User: The target is a DUF167 domain-containing protein from a Candidatus Saccharibacteria bacterium: MNVTKVTLTVKPNSKTDLVQKVGDELVVRVKARAVDGKANETVIKLVADYLGLPKTHLQIKRGATGKHKVIEIDT

The starting nanobody is: DVQLQESGGGLVQAGGSLRLSCAASGSVSSFDVMGWWRQAPGKEREFVARIDNGGETILADSVKGRFTISIDSAENTLALQMNRLKPEDTAVYYCFANRGRKYWGQGTQVTVSS

In silico complex, binder last:
Amino acid sequence: MNVTKVTLTVKPNSKTDLVQKVGDELVVRVKARAVDGKANETVIKLVADYLGLPKTHLQIKRGATGKHKVIEIDT
Amino acid sequence: DVQLQESGGGLVQAGGSLRLSCAASGSVSSFDVMGWWRQAPGKEREFVARIDNGGETILADSVKGRFTISIDSAENTLALQMNRLKPEDTAVYYCFANRGRKYWGQGTQVTVSS
């Protein structure tokens, strides 16, 4: 089983929901104010959509309650 | 304003091969991710394969070892090589590309007869 990790920074209170690649990381802009566990569903959806993968391939491994998160990708 | 057009679908016997292509109205290198999803009658759209701009690929478990996804720089296309086709692979195959926004093609039919 191969697993890849993606690091990201969540920017809340943005005008749009958007994912951008900046260097080796992703910047995930969300309209929502919070970066807690409730917002994590939105982050997973946006990142999965960006990566062209089903949500079931993605899992937040670190940073569940913060703006800096690590997502594990089941390859 | 990105337009994607699939080609290469058709009817093939089980065990056979097909190669799908997806042409983009701009350079394929401009997308962060490209890939393929498929939809069989009465089922939801299902992930098949994706490739990122660094060339890393991920394939669905059901197609690993049989399908290969690649960028053809000379043709400016995304390709899906499908080998050892099974009747279960029968579906409309959709090209997908992402550059800030997600873009879909109109789909190409692949039918695998037993």

Where do they meet?

Reply: All structures and binding effects here are computational predictions, with no experimental measurements behind them. Numbering is sequential along each chain, not an antibody scheme.

The site centers on the target's helical D49, Y50 and L51 and the following loop, G52, L53 and P54. The binder's framework W37 and F47 cover target L53 and P54, and its K64 hydrogen-bonds to the backbone of target T75. All three CDRs also make contact.

User: What do R50L and I58Y do in the binder's CDR2?

Reply: The variant ranks far lower, with no reliable pose. In the parent sequence, R50 hydrogen-bonds to the target's L51 backbone, and both residues rest against target L53. Leucine cannot make that bond and tyrosine may crowd the site, but their effects cannot be separated.

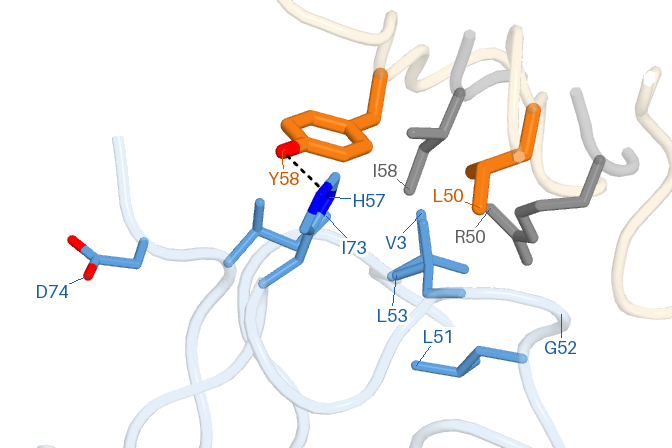
R50L and I58Y near target L51, G52 and L53, with old side chains gray, new ones orange and target residues blue. Only one of the repeated predictions is pictured each time, with dashes for its possible hydrogen bonds; the text follows the consensus of the predictions, so the two can differ.

User: What about R50K with N98L?

Reply: This is a large predicted loss, and the placement becomes uncertain. Lysine keeps the charge but lacks arginine's broad hydrogen-bonding group. In CDR3, leucine cannot reproduce N98's bonds to the backbone of target D49 and Y50. Either could matter.

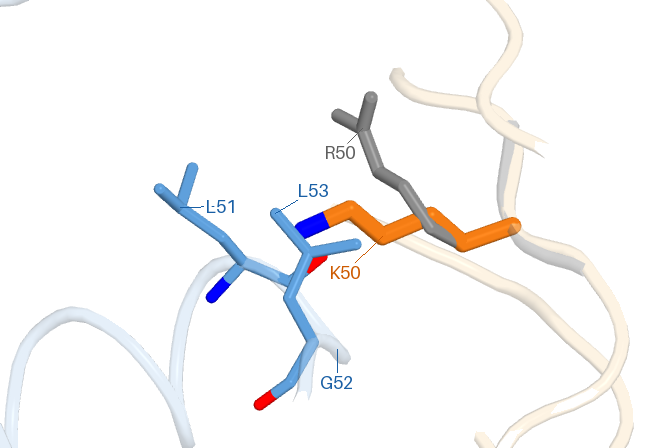
R50K laid onto the parent's pose, beside target L51, G52 and L53.

User: And V33E alone, in CDR1?

Reply: It comes out far behind in the prediction, without a dependable pose. The binder's V33 sits against target L51, and a charged carboxylate is probably costly to bury in that nonpolar contact.

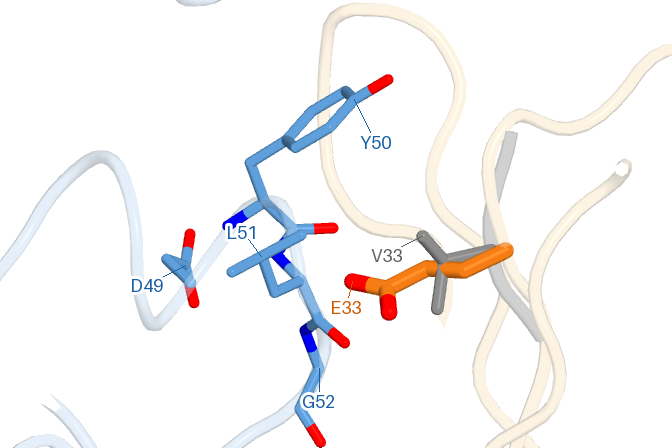
V33E laid onto the parent's pose, near target Y50, L51 and G52.

User: How do F96D and K102Y fare in CDR3?

Reply: They rank far lower, and no convincing complex emerges. F96 lies against target G52, while K102 forms a salt bridge with target D49. The variant removes both the ring and the positive charge, and may put like charges too close together.

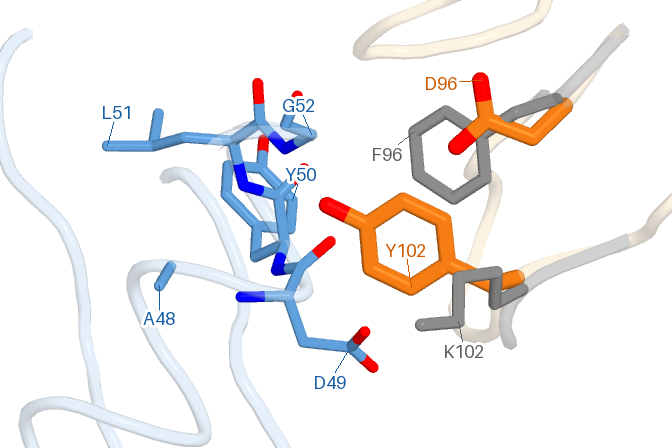
F96D and K102Y laid onto the parent's pose, near target D49 and G52.

User: What happens with D32N in CDR1 and G100S in CDR3?

Reply: They give a predicted gain and enter the parent sequence. Like D32, N32 rests on target Y50, but its hydrogen bond now goes to that residue's backbone. S100 has no steady contact, where glycine grazed target L18. The binder's V33 and R50 gain contact with target G52, while its N98 lets go of Y50. A neutral amide may suit the helix end better, though neither replacement is tested alone.

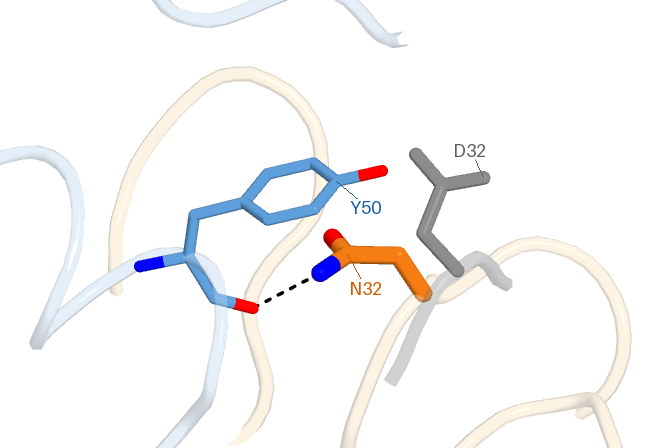
D32N beside target Y50.

User: And N32I with I58V?

Reply: The predicted loss is large, with no trustworthy pose. Isoleucine cannot supply N32's bond to the target's Y50 backbone, and valine offers less surface to target L53 and T75. Either or both may be responsible.

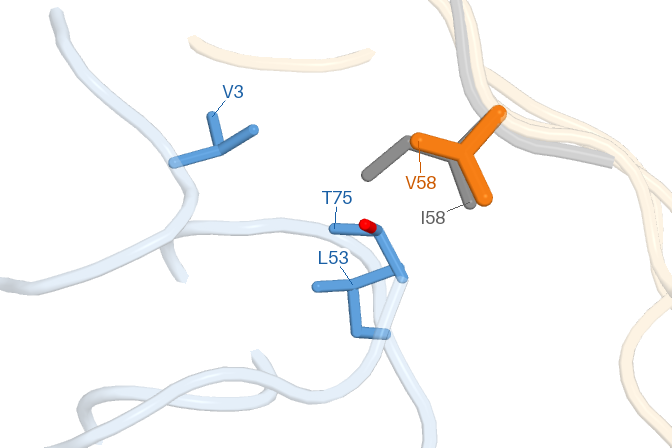
I58V laid onto the parent's pose, near target V3, L53 and T75.

User: What about N53R in CDR2 with K102N?

Reply: This variant comes out ahead in the prediction and becomes the parent sequence. Binder position 53 has no steady contact before or after. N102 stays against target D49, trading the salt bridge for a hydrogen bond, so a positive charge appears dispensable there. The binder's N32 loses its bond to target Y50, and its F96 loses contact with target G52. These contacts do not explain the gain.

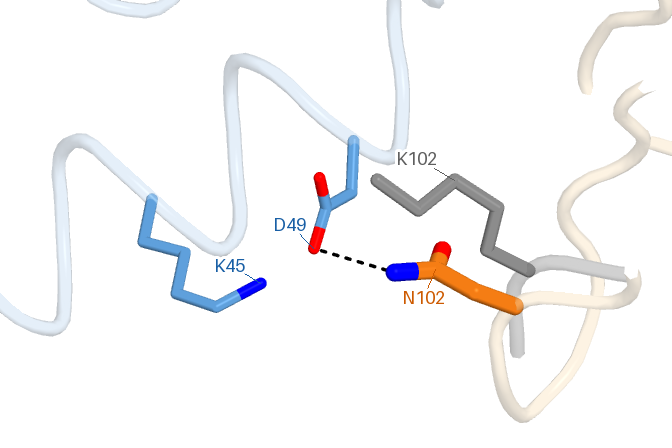
K102N near target K45 and D49.

User: Does S30D in CDR1 change anything?

Reply: The ranking is essentially level, so the parent sequence stays. Neither side chain touches the target steadily, which probably explains the tolerance. Elsewhere, the binder's K64 regains its bond to the target's T75 backbone, which is absent in the current parent.

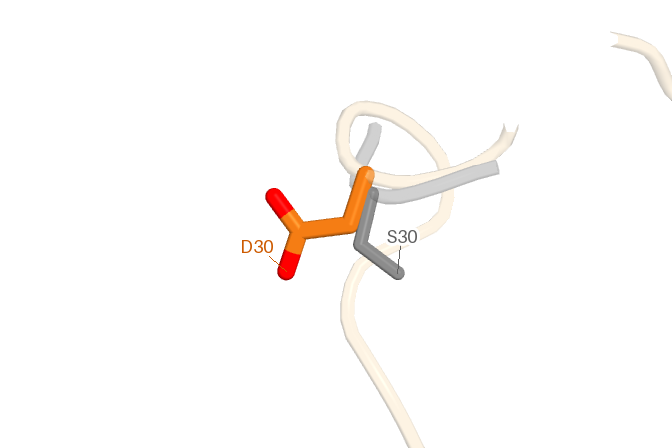
S30D, with no target residue close enough to be drawn.

User: How about R50L with I58H?

Reply: It falls far behind in the prediction and has no reliable placement. Leucine again removes the bond to the target's L51 backbone, while histidine brings a polar ring to where isoleucine meets target L53. Both are plausible causes.

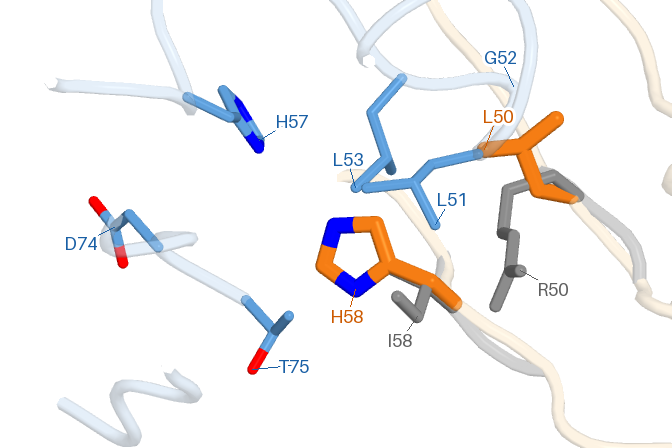
R50L and I58H laid onto the parent's pose, near target L51, L53 and T75.

User: And V33W with I58L?

Reply: The result is a large predicted loss, and the pose shifts. V33 fits against target Y50, L51 and G52. W33 leaves G52, reaches target M1 and bonds to the backbone of Y50 and L51. Meanwhile, L58 only brushes target L53 and H57, and the binder's N32 loses target Y50. The bulky indole may push the binder out of position despite its new bonds.

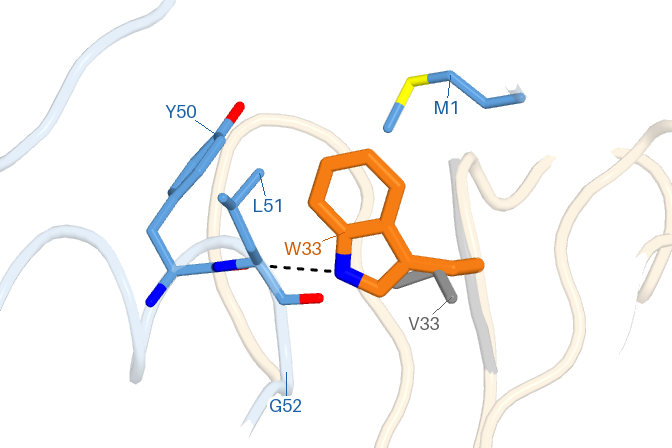
V33W with the old binder laid onto the new pose, near target M1, Y50, L51 and G52.

User: What do R50F and S100Y do?

Reply: They rank far lower, leaving the pose unresolved. Phenylalanine cannot replace R50's bond to the target's L51 backbone, and tyrosine adds bulk where serine only skims target L18. The missing bond is a recurring suspect, though not isolated.

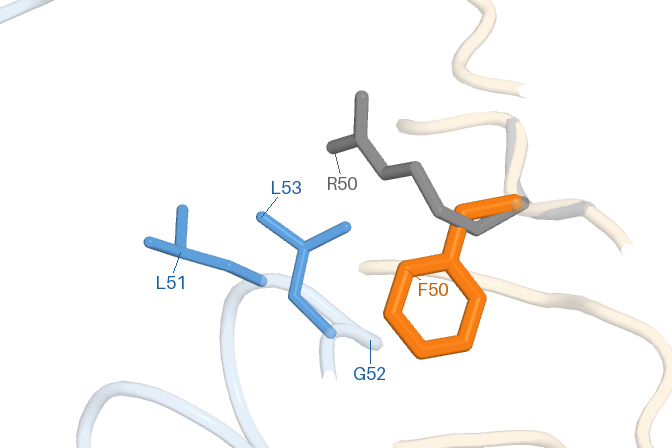
R50F laid onto the parent's pose, beside target L51, G52 and L53.

User: And S100P alone?

Reply: It roughly ties in the prediction and is not kept. Proline makes fuller contact with target L18 than serine does, and the bond from binder K64 to target T75 appears again. Neither seems to add much.

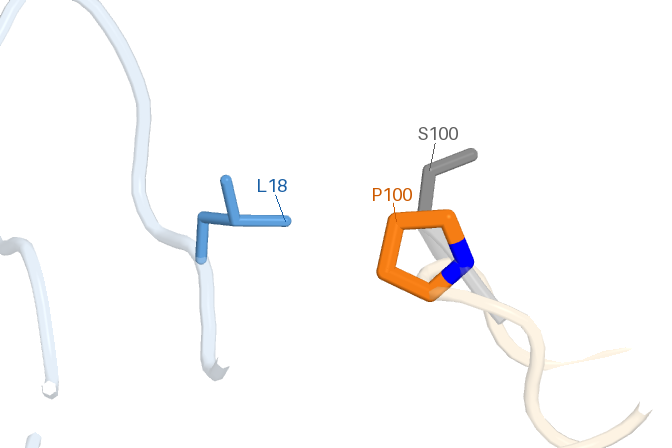
S100P beside target L18.

User: What about G54D in CDR2?

Reply: It ranks higher and joins the parent sequence. Glycine has no steady contact, whereas D54 hydrogen-bonds to the backbone of target M1. A carboxylate suits the backbone's hydrogen-bond donors at the start of the chain. Binder K64 also bonds to target T75, but does so in the level variants too, making the M1 bond the likelier explanation.

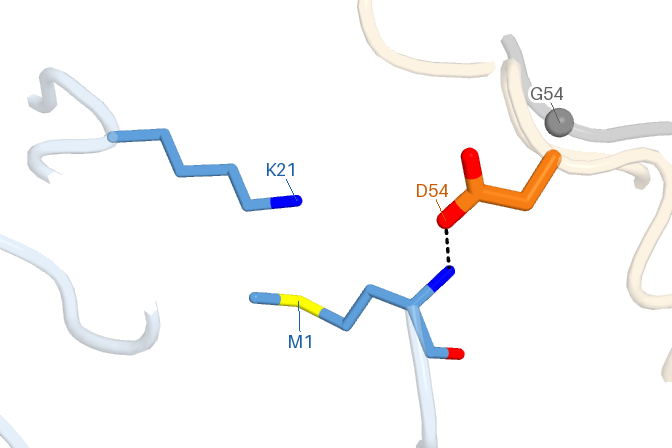
G54D near target M1 and K21.

User: How do D52L and I58L fare in CDR2?

Reply: The prediction is about unchanged, and neither is carried forward. The binder's D52 also bonds to the target's M1 backbone, and L52 exchanges that for nonpolar contact with target L51. L58 keeps target L53 and T75 but loses V3, while binder R50 loses contact with L53. Leucine can therefore be tolerated at 58, which points toward W33 in the earlier loss.

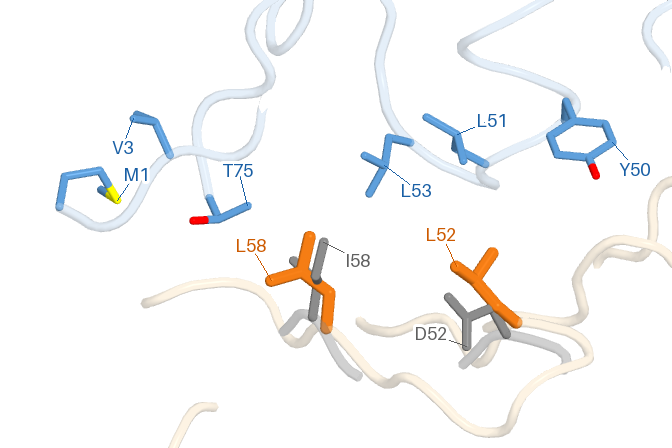
D52L and I58L near target M1, V3, L51, L53 and T75.

User: And V33A with D54G?

Reply: Together they bring a large predicted loss, with no credible pose. Alanine offers less surface to target L51 and G52, and glycine removes D54's bond to target M1. Earlier parents dock with G54, so V33A is the stronger suspect.

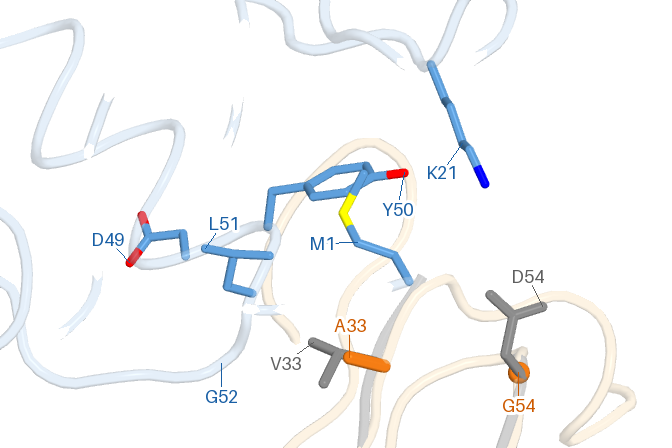
V33A and D54G laid onto the parent's pose, near target M1, L51 and G52.

User: What about D52N with I58K?

Reply: The variant comes out far behind in the prediction, in a shifted pose. N52 gives up the bond to target M1 and only grazes target N2. K58 meets target H57 instead of V3, L53 and T75, and binder K64 loses its bond to T75. Since D52 can be replaced in another variant, a charge in the nonpolar patch seems the likelier problem.

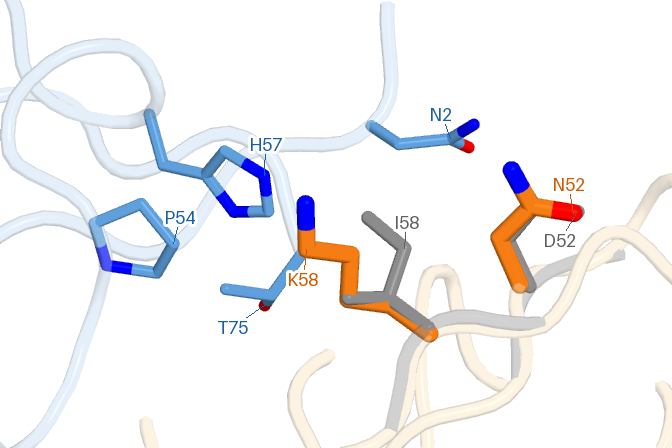
D52N and I58K with the old binder laid onto the new pose, near target N2, H57 and T75.

User: Which design ranks highest overall?

Reply: The one carrying D32N, N53R, G54D, G100S and K102N ranks far above the start, with a confidently predicted interface: DVQLQESGGGLVQAGGSLRLSCAASGSVSSFNVMGWWRQAPGKEREFVARIDRDGETILADSVKGRFTISIDSAENTLALQMNRLKPEDTAVYYCFANRSRNYWGQGTQVTVSS

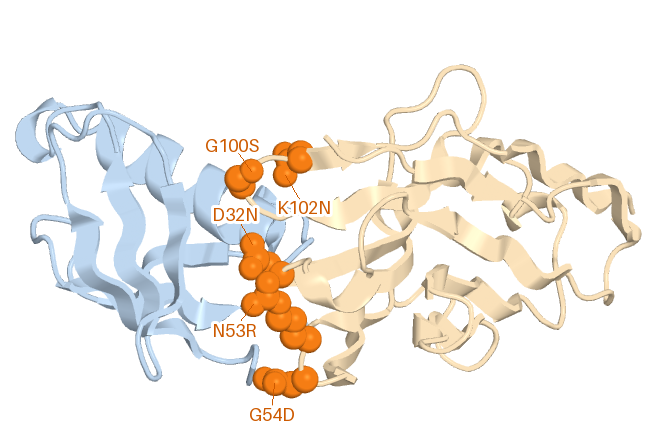
The final complex, with the target pale blue, the binder pale orange and the side chains that differ from the start as orange spheres.

User: What does this target want from a binder?

Reply: The predictions favor close nonpolar cover of target L51 through P54. On the binder, that means a compact valine at 33, isoleucine or possibly leucine at 58, and the aromatics W37, F47 and F96, although W37 and F47 are never varied. They also favor R50 bonding to the target's L51 backbone. Every variant without it ranks far lower, though each carries a second replacement.

Around this core, the preferred designs have polar side chains on the binder: N32 and N98 at target Y50, N98 and N102 at target D49, and D54 at target M1. D54 is the only gain traced to a single replacement. Binder positions 30 and 100 tolerate the modest changes tried alone.

The predictions argue against a negative charge at binder position 33 and, less directly, against enlarging or shrinking that residue, replacing R50, or putting charged or ring-shaped side chains at 58.